Target, molybdopterin converting factor subunit 1 from Gammaproteobacteria: MTNKTKQTQTSASKFSLHLLYFASLADTLGRPSETLTPNKNITSVAELRQYLQQHDSRWASAAQGATILCAVNQTVARDDTPLRNGDEVAFFPPVTGG

Starting design, a 69-residue minibinder: DFIEDLRREVERRAAGDSPEMRFARRLGASFIREARELVEREGDERAARFYVGTIRLVLADLEERAAAR

This is the structural model for those sequences.
């Protein structure tokens, strides 16, 4: 209630994530990294995957044939791993070892 | 032991002090720990090999980016 009168949409309160893409994933997405500033908080890796897939068809295509592994702040992450403002999230394309 | 092989490989290939190599070492340690737990506690070598292969991919990618410069 009180937040609507304060206009809390300032950059100081803006949620952001630093996304890193490796190997063929960077090629598919056209960039090795990006700063994501969604219009809402994203609280888990699962929510991040859904957001990216819904907002970027190349992301949806990249996820379609294989598992894209994820790490948060250089630590192995799972879909239920929580995300906080400023987190670094790395994504890795599927590996067909050898 | 393929996980120990990876640990030694990361130590050798990511020995430098660049931000990229420090990233690779920290990420590698986390994936190696996860791979070991997958094998030792769950018996899931297929998943562990997936994690091992991912770190090799990261190492190769970072080395390729450095060489392109």

The site is a largely hydrophobic strand surface around target Phe22, Leu69 and Phe92, bordered by loops carrying Ala23, Gln74 to Val76, and Pro93 to Val95. The binder covers it with its second and third helices. All structures and outcomes here come from computation, and none from experiment. Each round alters the template, meaning the best binder design so far.

Round 1 changes phenylalanine 31 to asparagine. Versus the template, this variant is predicted to be much the weaker binder. Phe31, in helix 2, rests against target Val76 and Phe92, whereas the variant cannot be placed reliably on the target. A small polar amide is probably a poor substitute for a ring on this greasy patch.

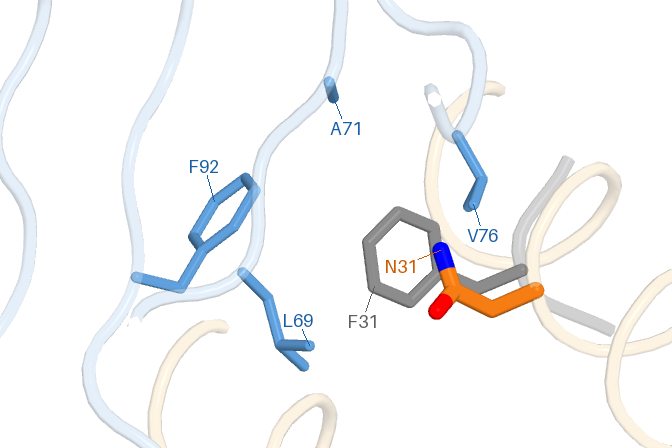
Phenylalanine 31 (gray) to asparagine (orange), with target Leu69, Ala71, Val76 and Phe92 in blue. Only one of the repeated predictions is pictured each time, with dashes for its possible hydrogen bonds; the discussion ignores those that don't recur across predictions.

Round 2 changes leucine 27 to arginine and arginine 65 to glutamate. Predicted binding goes down sharply. Leu27 in helix 2 meets target Gln74 and Phe92, and Arg65 in helix 3 hydrogen-bonds to the backbone of target Tyr21. The variant has no dependable binding geometry. Burying a charge and removing a hydrogen-bond donor could each be responsible.

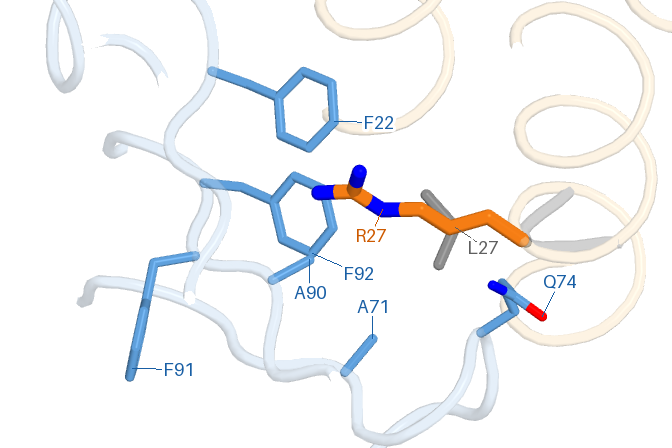
Leucine 27 to arginine, overlaid on the template's pose, near target Phe22, Gln74 and Phe92.

In round 3, leucine 62 to tryptophan produces a loss in predicted binding. Both side chains reach target Phe22 from helix 3, but binder Phe23 loses target Leu20, and binder Arg65 loses its hydrogen bond. The larger ring may push its neighbors out of position.

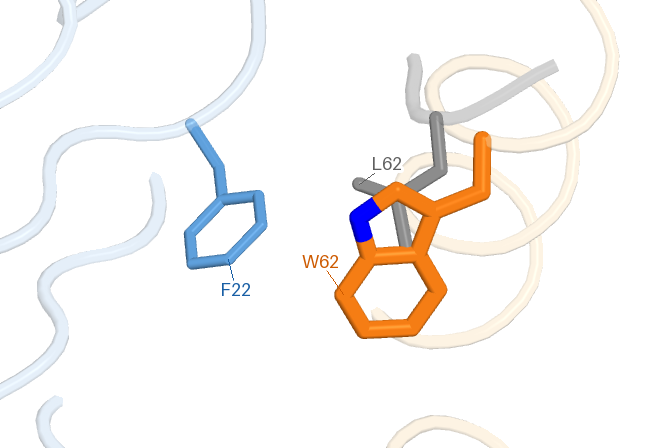
Leucine 62 to tryptophan beside target Phe22.

Round 4 changes threonine 54 to serine: a poorer binder than the template, by prediction. Thr54 in helix 3 sits against target Leu69 and Phe92, while serine only grazes Leu69, Pro93 and Val95. Binder Asp61 also loses target Phe22. Threonine's methyl group appears to fill useful hydrophobic space.

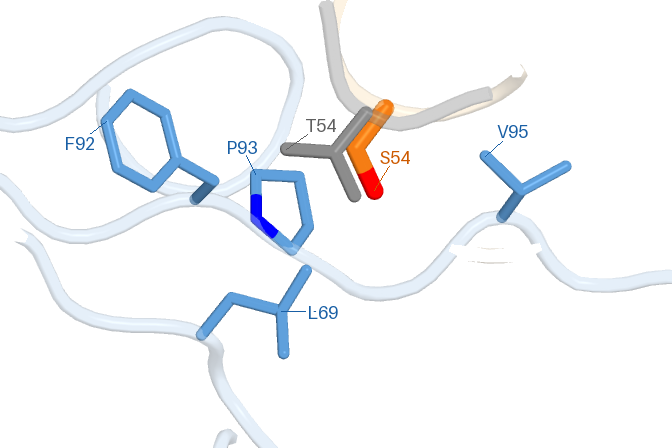
Threonine 54 to serine among target Leu69, Phe92, Pro93 and Val95.

In round 5, with glutamate 64 to arginine, modelled binding is improved. Neither residue at this helix 3 position keeps hold of the target, and binder Asp61 loses its contact with target Phe22, so the contacts do not explain the gain. Arg64 joins the template.

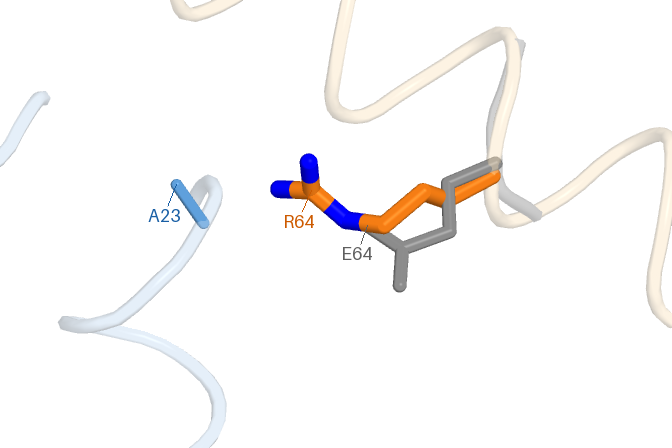
Glutamate 64 to arginine, with target Ala23.

Round 6 changes leucine 6 to phenylalanine and leucine 57 to glutamine. Against the template, the variant is expected to be the weaker binder. Position 6, in helix 1, stays off the interface. Leu57 in helix 3 lies against target Ala23 and Pro93, whereas glutamine only skims those loops, although binder Arg65 gains target Phe22. Lost hydrophobic packing is a plausible cause, but Phe6 may contribute.

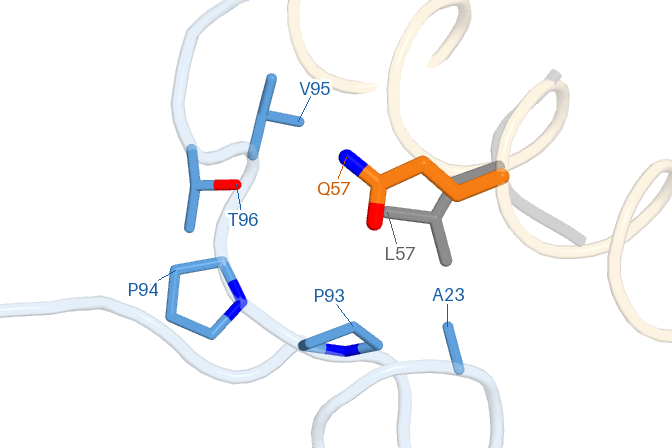
Leucine 57 to glutamine near target Ala23 and Pro93 to Thr96.

Round 7 changes phenylalanine 50 to glutamine and threonine 54 to isoleucine. Computed binding goes up. In helix 3, Phe50 leans on target Val95, while Gln50 hydrogen-bonds to that residue's backbone. Ile54 keeps target Leu69 and Phe92 and adds Val95. An amide suits exposed loop backbone, and isoleucine keeps threonine's branching while offering more nonpolar surface. The credit cannot be divided, and both changes enter the template.

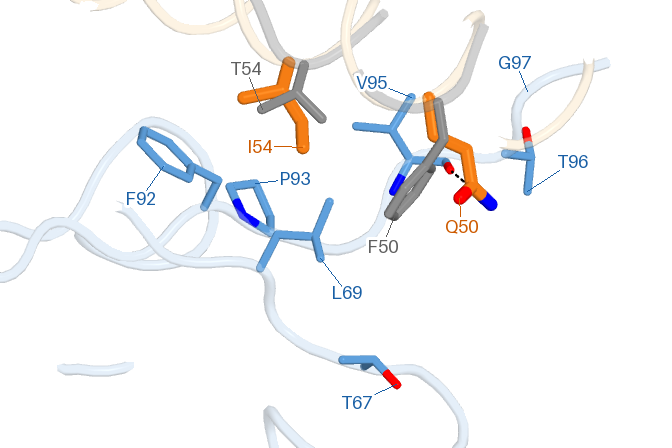
Threonine 54 to isoleucine and phenylalanine 50 to glutamine, with target Leu69, Phe92 and Val95.

In round 8, alanine 67 to arginine produces no net change in predicted binding. Neither residue, near the end of helix 3, engages the target. Binder Asp61 regains target Phe22 without evident benefit, and the template keeps Ala67.

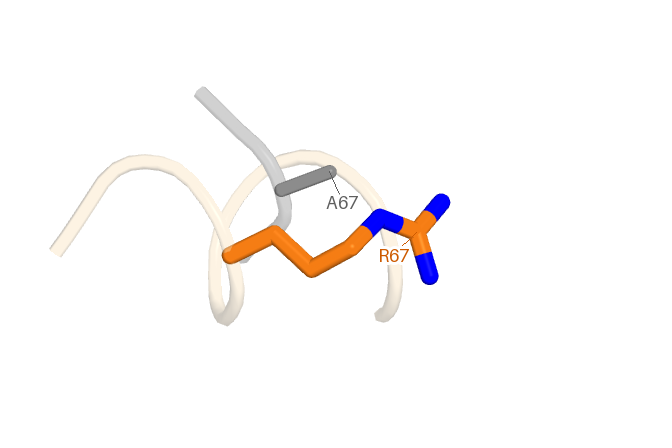
Alanine 67 to arginine, with no target residue close enough to draw.

Round 9 changes valine 52 to phenylalanine: a much poorer binder than the template, as modelled. This helix 3 position has no lasting target contact before or after, so the interface offers no explanation. The bulky ring might disturb how the binder's own helices fit together.

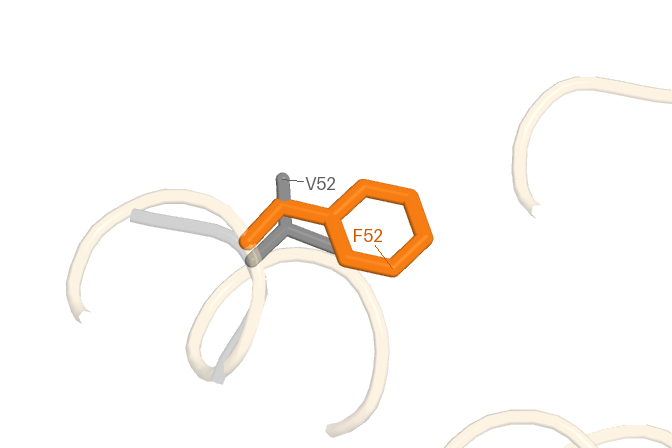
Valine 52 to phenylalanine, with no target residue in drawing range.

In round 10, with aspartate 61 to glutamate and arginine 65 to threonine, predicted binding is severely impaired. These helix 3 residues hydrogen-bond to the backbones of target Ala23 and Tyr21, respectively. Both bonds disappear: Glu61 merely brushes target Phe22 and Ala23, and Thr65 makes no stable contact. Binder Leu62 also loses target Phe22. Side-chain length probably matters for reaching these backbone groups.

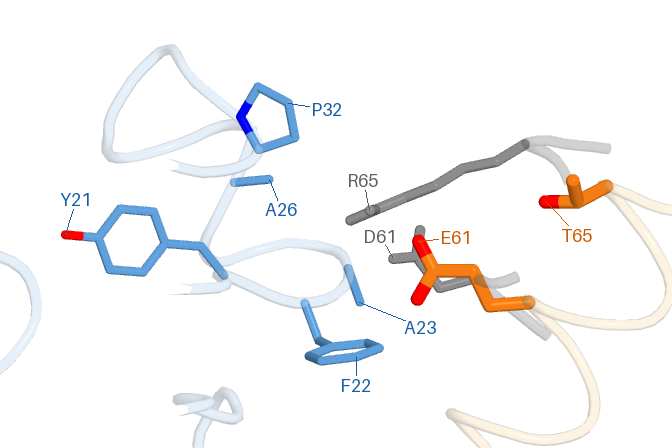
Arginine 65 to threonine and aspartate 61 to glutamate, with target Tyr21, Phe22 and Ala23.

Round 11 applies leucine 6 to phenylalanine and leucine 57 to glutamine to the current template. The variant is again predicted to be the weaker binder. Here Leu57 rests on target Val95, while glutamine makes only glancing contact with target Ala23 and Pro93. Position 6 remains off the interface. This fits a nonpolar preference at 57, though the two changes remain unseparated.

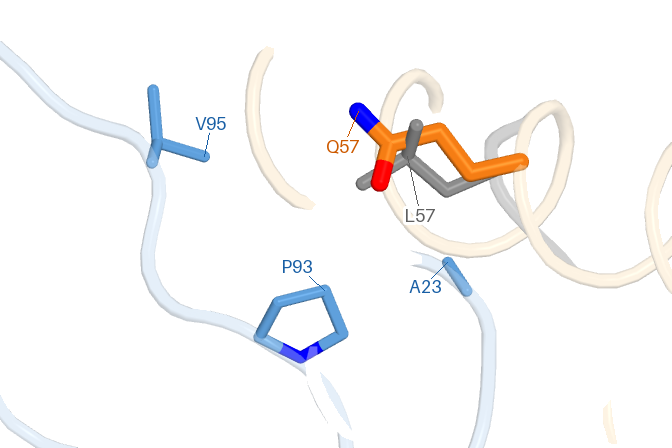
Leucine 57 to glutamine near target Ala23, Pro93 and Val95.

Round 12 changes valine 52 to phenylalanine and glycine 53 to aspartate. Modelled binding falls steeply. Gly53 in helix 3 hardly reaches target Val95, whereas aspartate presses against it, and Phe52 still makes no sustained contact. Since Phe52 alone is very costly, the effect of the aspartate cannot be judged.

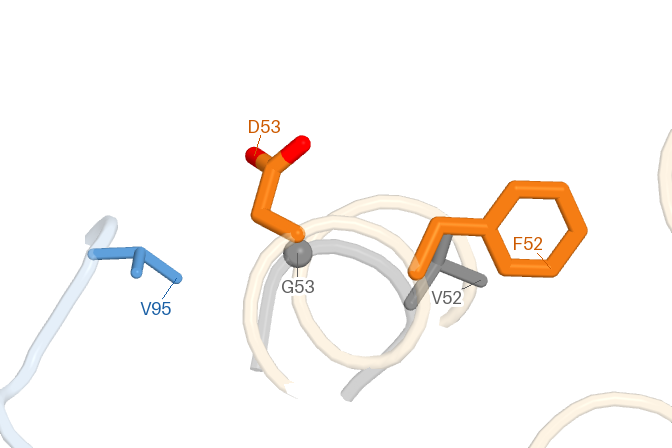
Glycine 53 to aspartate and valine 52 to phenylalanine, with target Val95.

In round 13, serine 30 to phenylalanine and glutamine 50 to leucine produce a large loss in predicted binding. Ser30 in helix 2 nestles against target Thr75 and hydrogen-bonds to the Val76 backbone, while Gln50 bonds to the backbone of target Val95. The variant's placement is uncertain. Neither new side chain can form these bonds, and the ring may crowd the target loop.

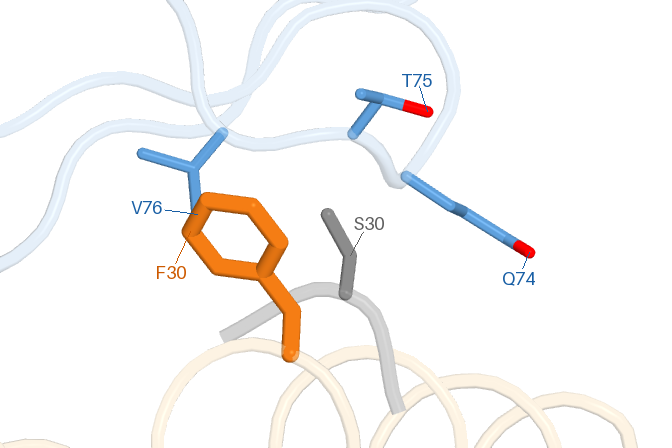
Serine 30 to phenylalanine beside target Gln74, Thr75 and Val76.

Round 14 changes arginine 8 to glutamate: on par with the template, by prediction. This helix 1 position is outside the interface with either charge, and the only new contact is binder Asp61 with target Phe22. The template keeps Arg8.

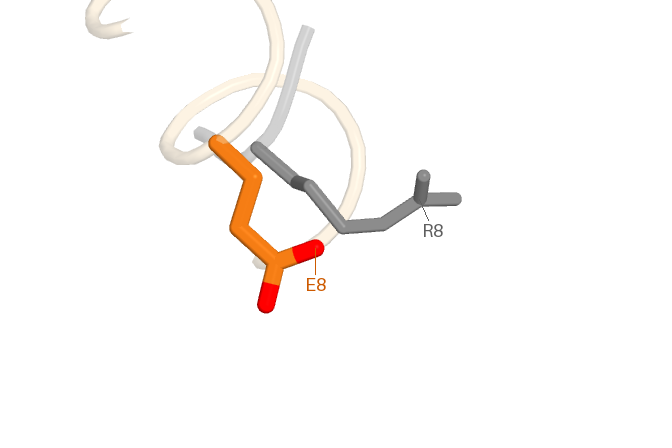
Arginine 8 to glutamate, with no target residue near enough to show.

In round 15, with glutamine 50 to histidine and arginine 65 to phenylalanine, computed binding is greatly impaired. His50 lies against target Leu69 and Val95 but lacks glutamine's backbone bond. Phe65 gives up the bond to target Tyr21 and finds no replacement. The new packing, including binder Asp61 on target Phe22, seems not to repay two lost hydrogen bonds.

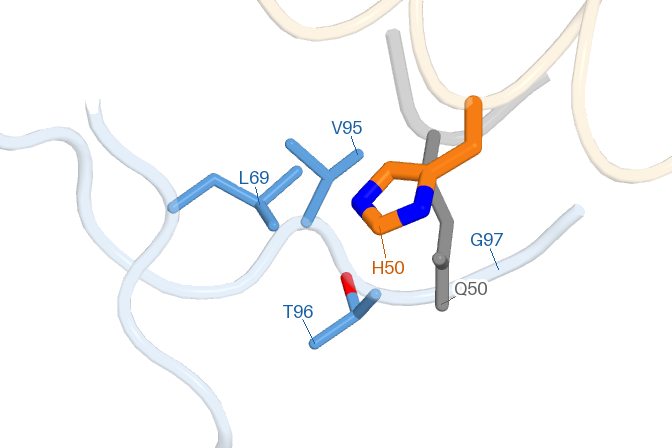
Glutamine 50 to histidine near target Leu69 and Val95 to Gly97.

Round 16 changes serine 30 to threonine and arginine 49 to glutamate. Versus the template, the variant is expected to bind far more weakly. Thr30 loses serine's bond to target Val76 and only grazes Gln74 and Thr75. In helix 3, Glu49 loses arginine's faint contact with target Gly98. Even an extra methyl may be too much at position 30, although the charge reversal could also matter.

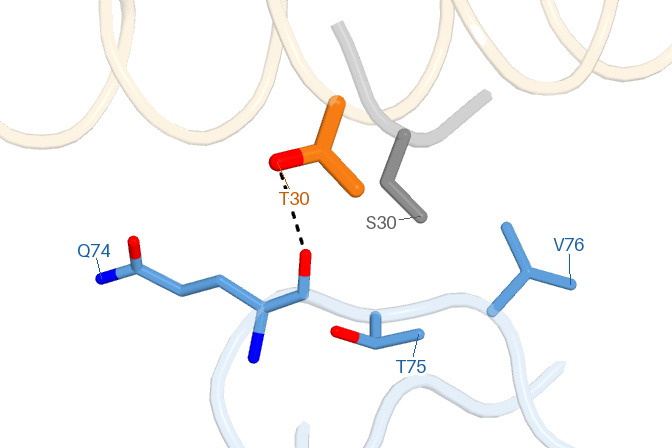
Serine 30 to threonine beside target Gln74, Thr75 and Val76.

Round 17 changes phenylalanine 23 to isoleucine and isoleucine 54 to leucine. Predicted binding drops a long way. Phe23 in helix 2 spans target Leu20, Phe22 and Gln74, while isoleucine just brushes the latter two. Leu54 keeps target Phe92 and Val95 but loses Leu69. Binder Tyr51 loses target Val76, and binder Leu27 gains target Phe22. Both replacements are hydrophobic, which suggests that shape matters too.

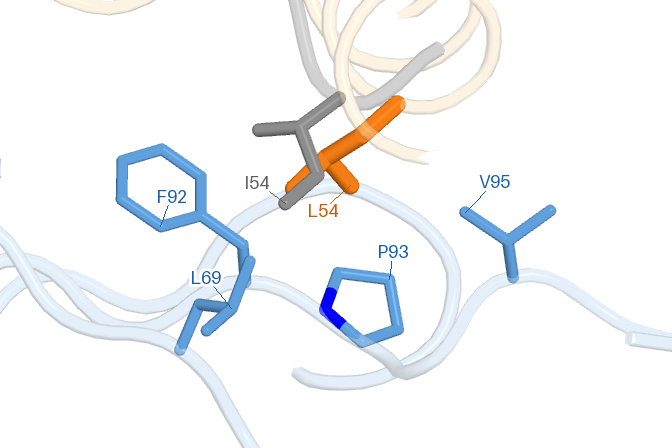
Isoleucine 54 to leucine among target Leu69, Phe92, Pro93 and Val95.

In round 18, arginine 26 to glutamine and leucine 27 to phenylalanine produce a large loss in modelled binding. In helix 2, position 26 retains target Gln74, while Phe27 loses it and keeps target Phe92. Binder Ser30 loses its packing against target Thr75, though binder Phe31 and Asp61 gain target Ala71 and Phe22, respectively. The larger ring may shift the helix against the target loop.

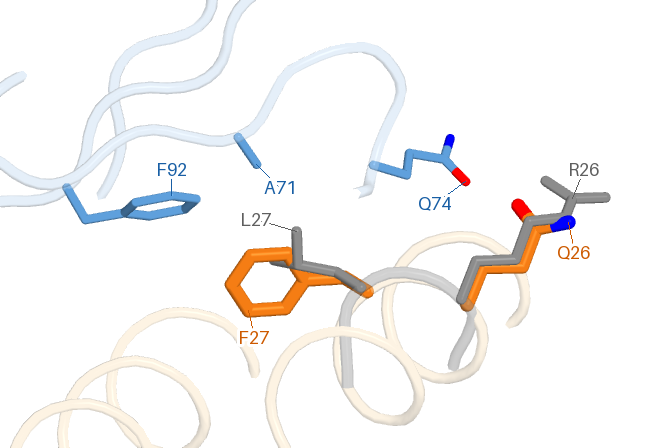
Leucine 27 to phenylalanine and arginine 26 to glutamine, with target Ala71, Gln74 and Phe92.

The best design carries phenylalanine 50 to glutamine, threonine 54 to isoleucine and glutamate 64 to arginine. It is predicted to bind far better than the start, with a confidently modelled interface.

Final design: DFIEDLRREVERRAAGDSPEMRFARRLGASFIREARELVEREGDERAARQYVGIIRLVLADLERRAAAR

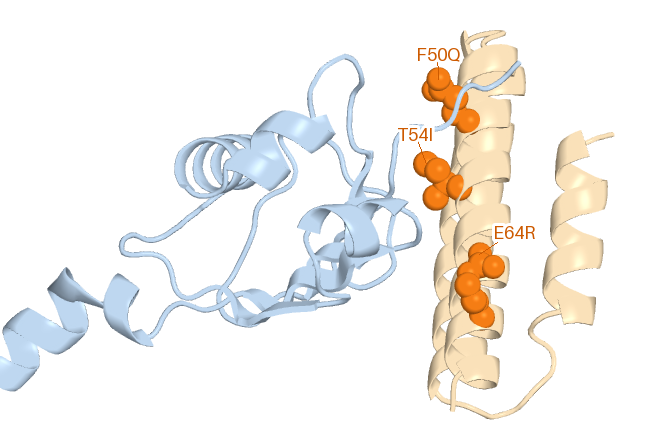
The final complex, with the target pale blue, the binder pale orange and the changed side chains as orange spheres.

For this target, the predictions favor a closely fitted hydrophobic center. On the binder, that means aromatic Phe23 and Phe31 with aliphatic Leu27, Ile54, Leu57 and Leu62, supported by the untested Tyr51 and Val58. Around it they favor polar side chains that reach target backbone: binder Ser30 to target Val76, Gln50 to Val95, Asp61 to Ala23 and Arg65 to Tyr21. They also prefer arginine to glutamate at 64, for no evident contact reason.

The clearest things to avoid in the binder are asparagine at 31, serine at 54 and bulky rings at 52 or 62. Paired changes also argue, less directly, against enlarging 27 or 30, making 57 polar, or giving up the backbone hydrogen bonds.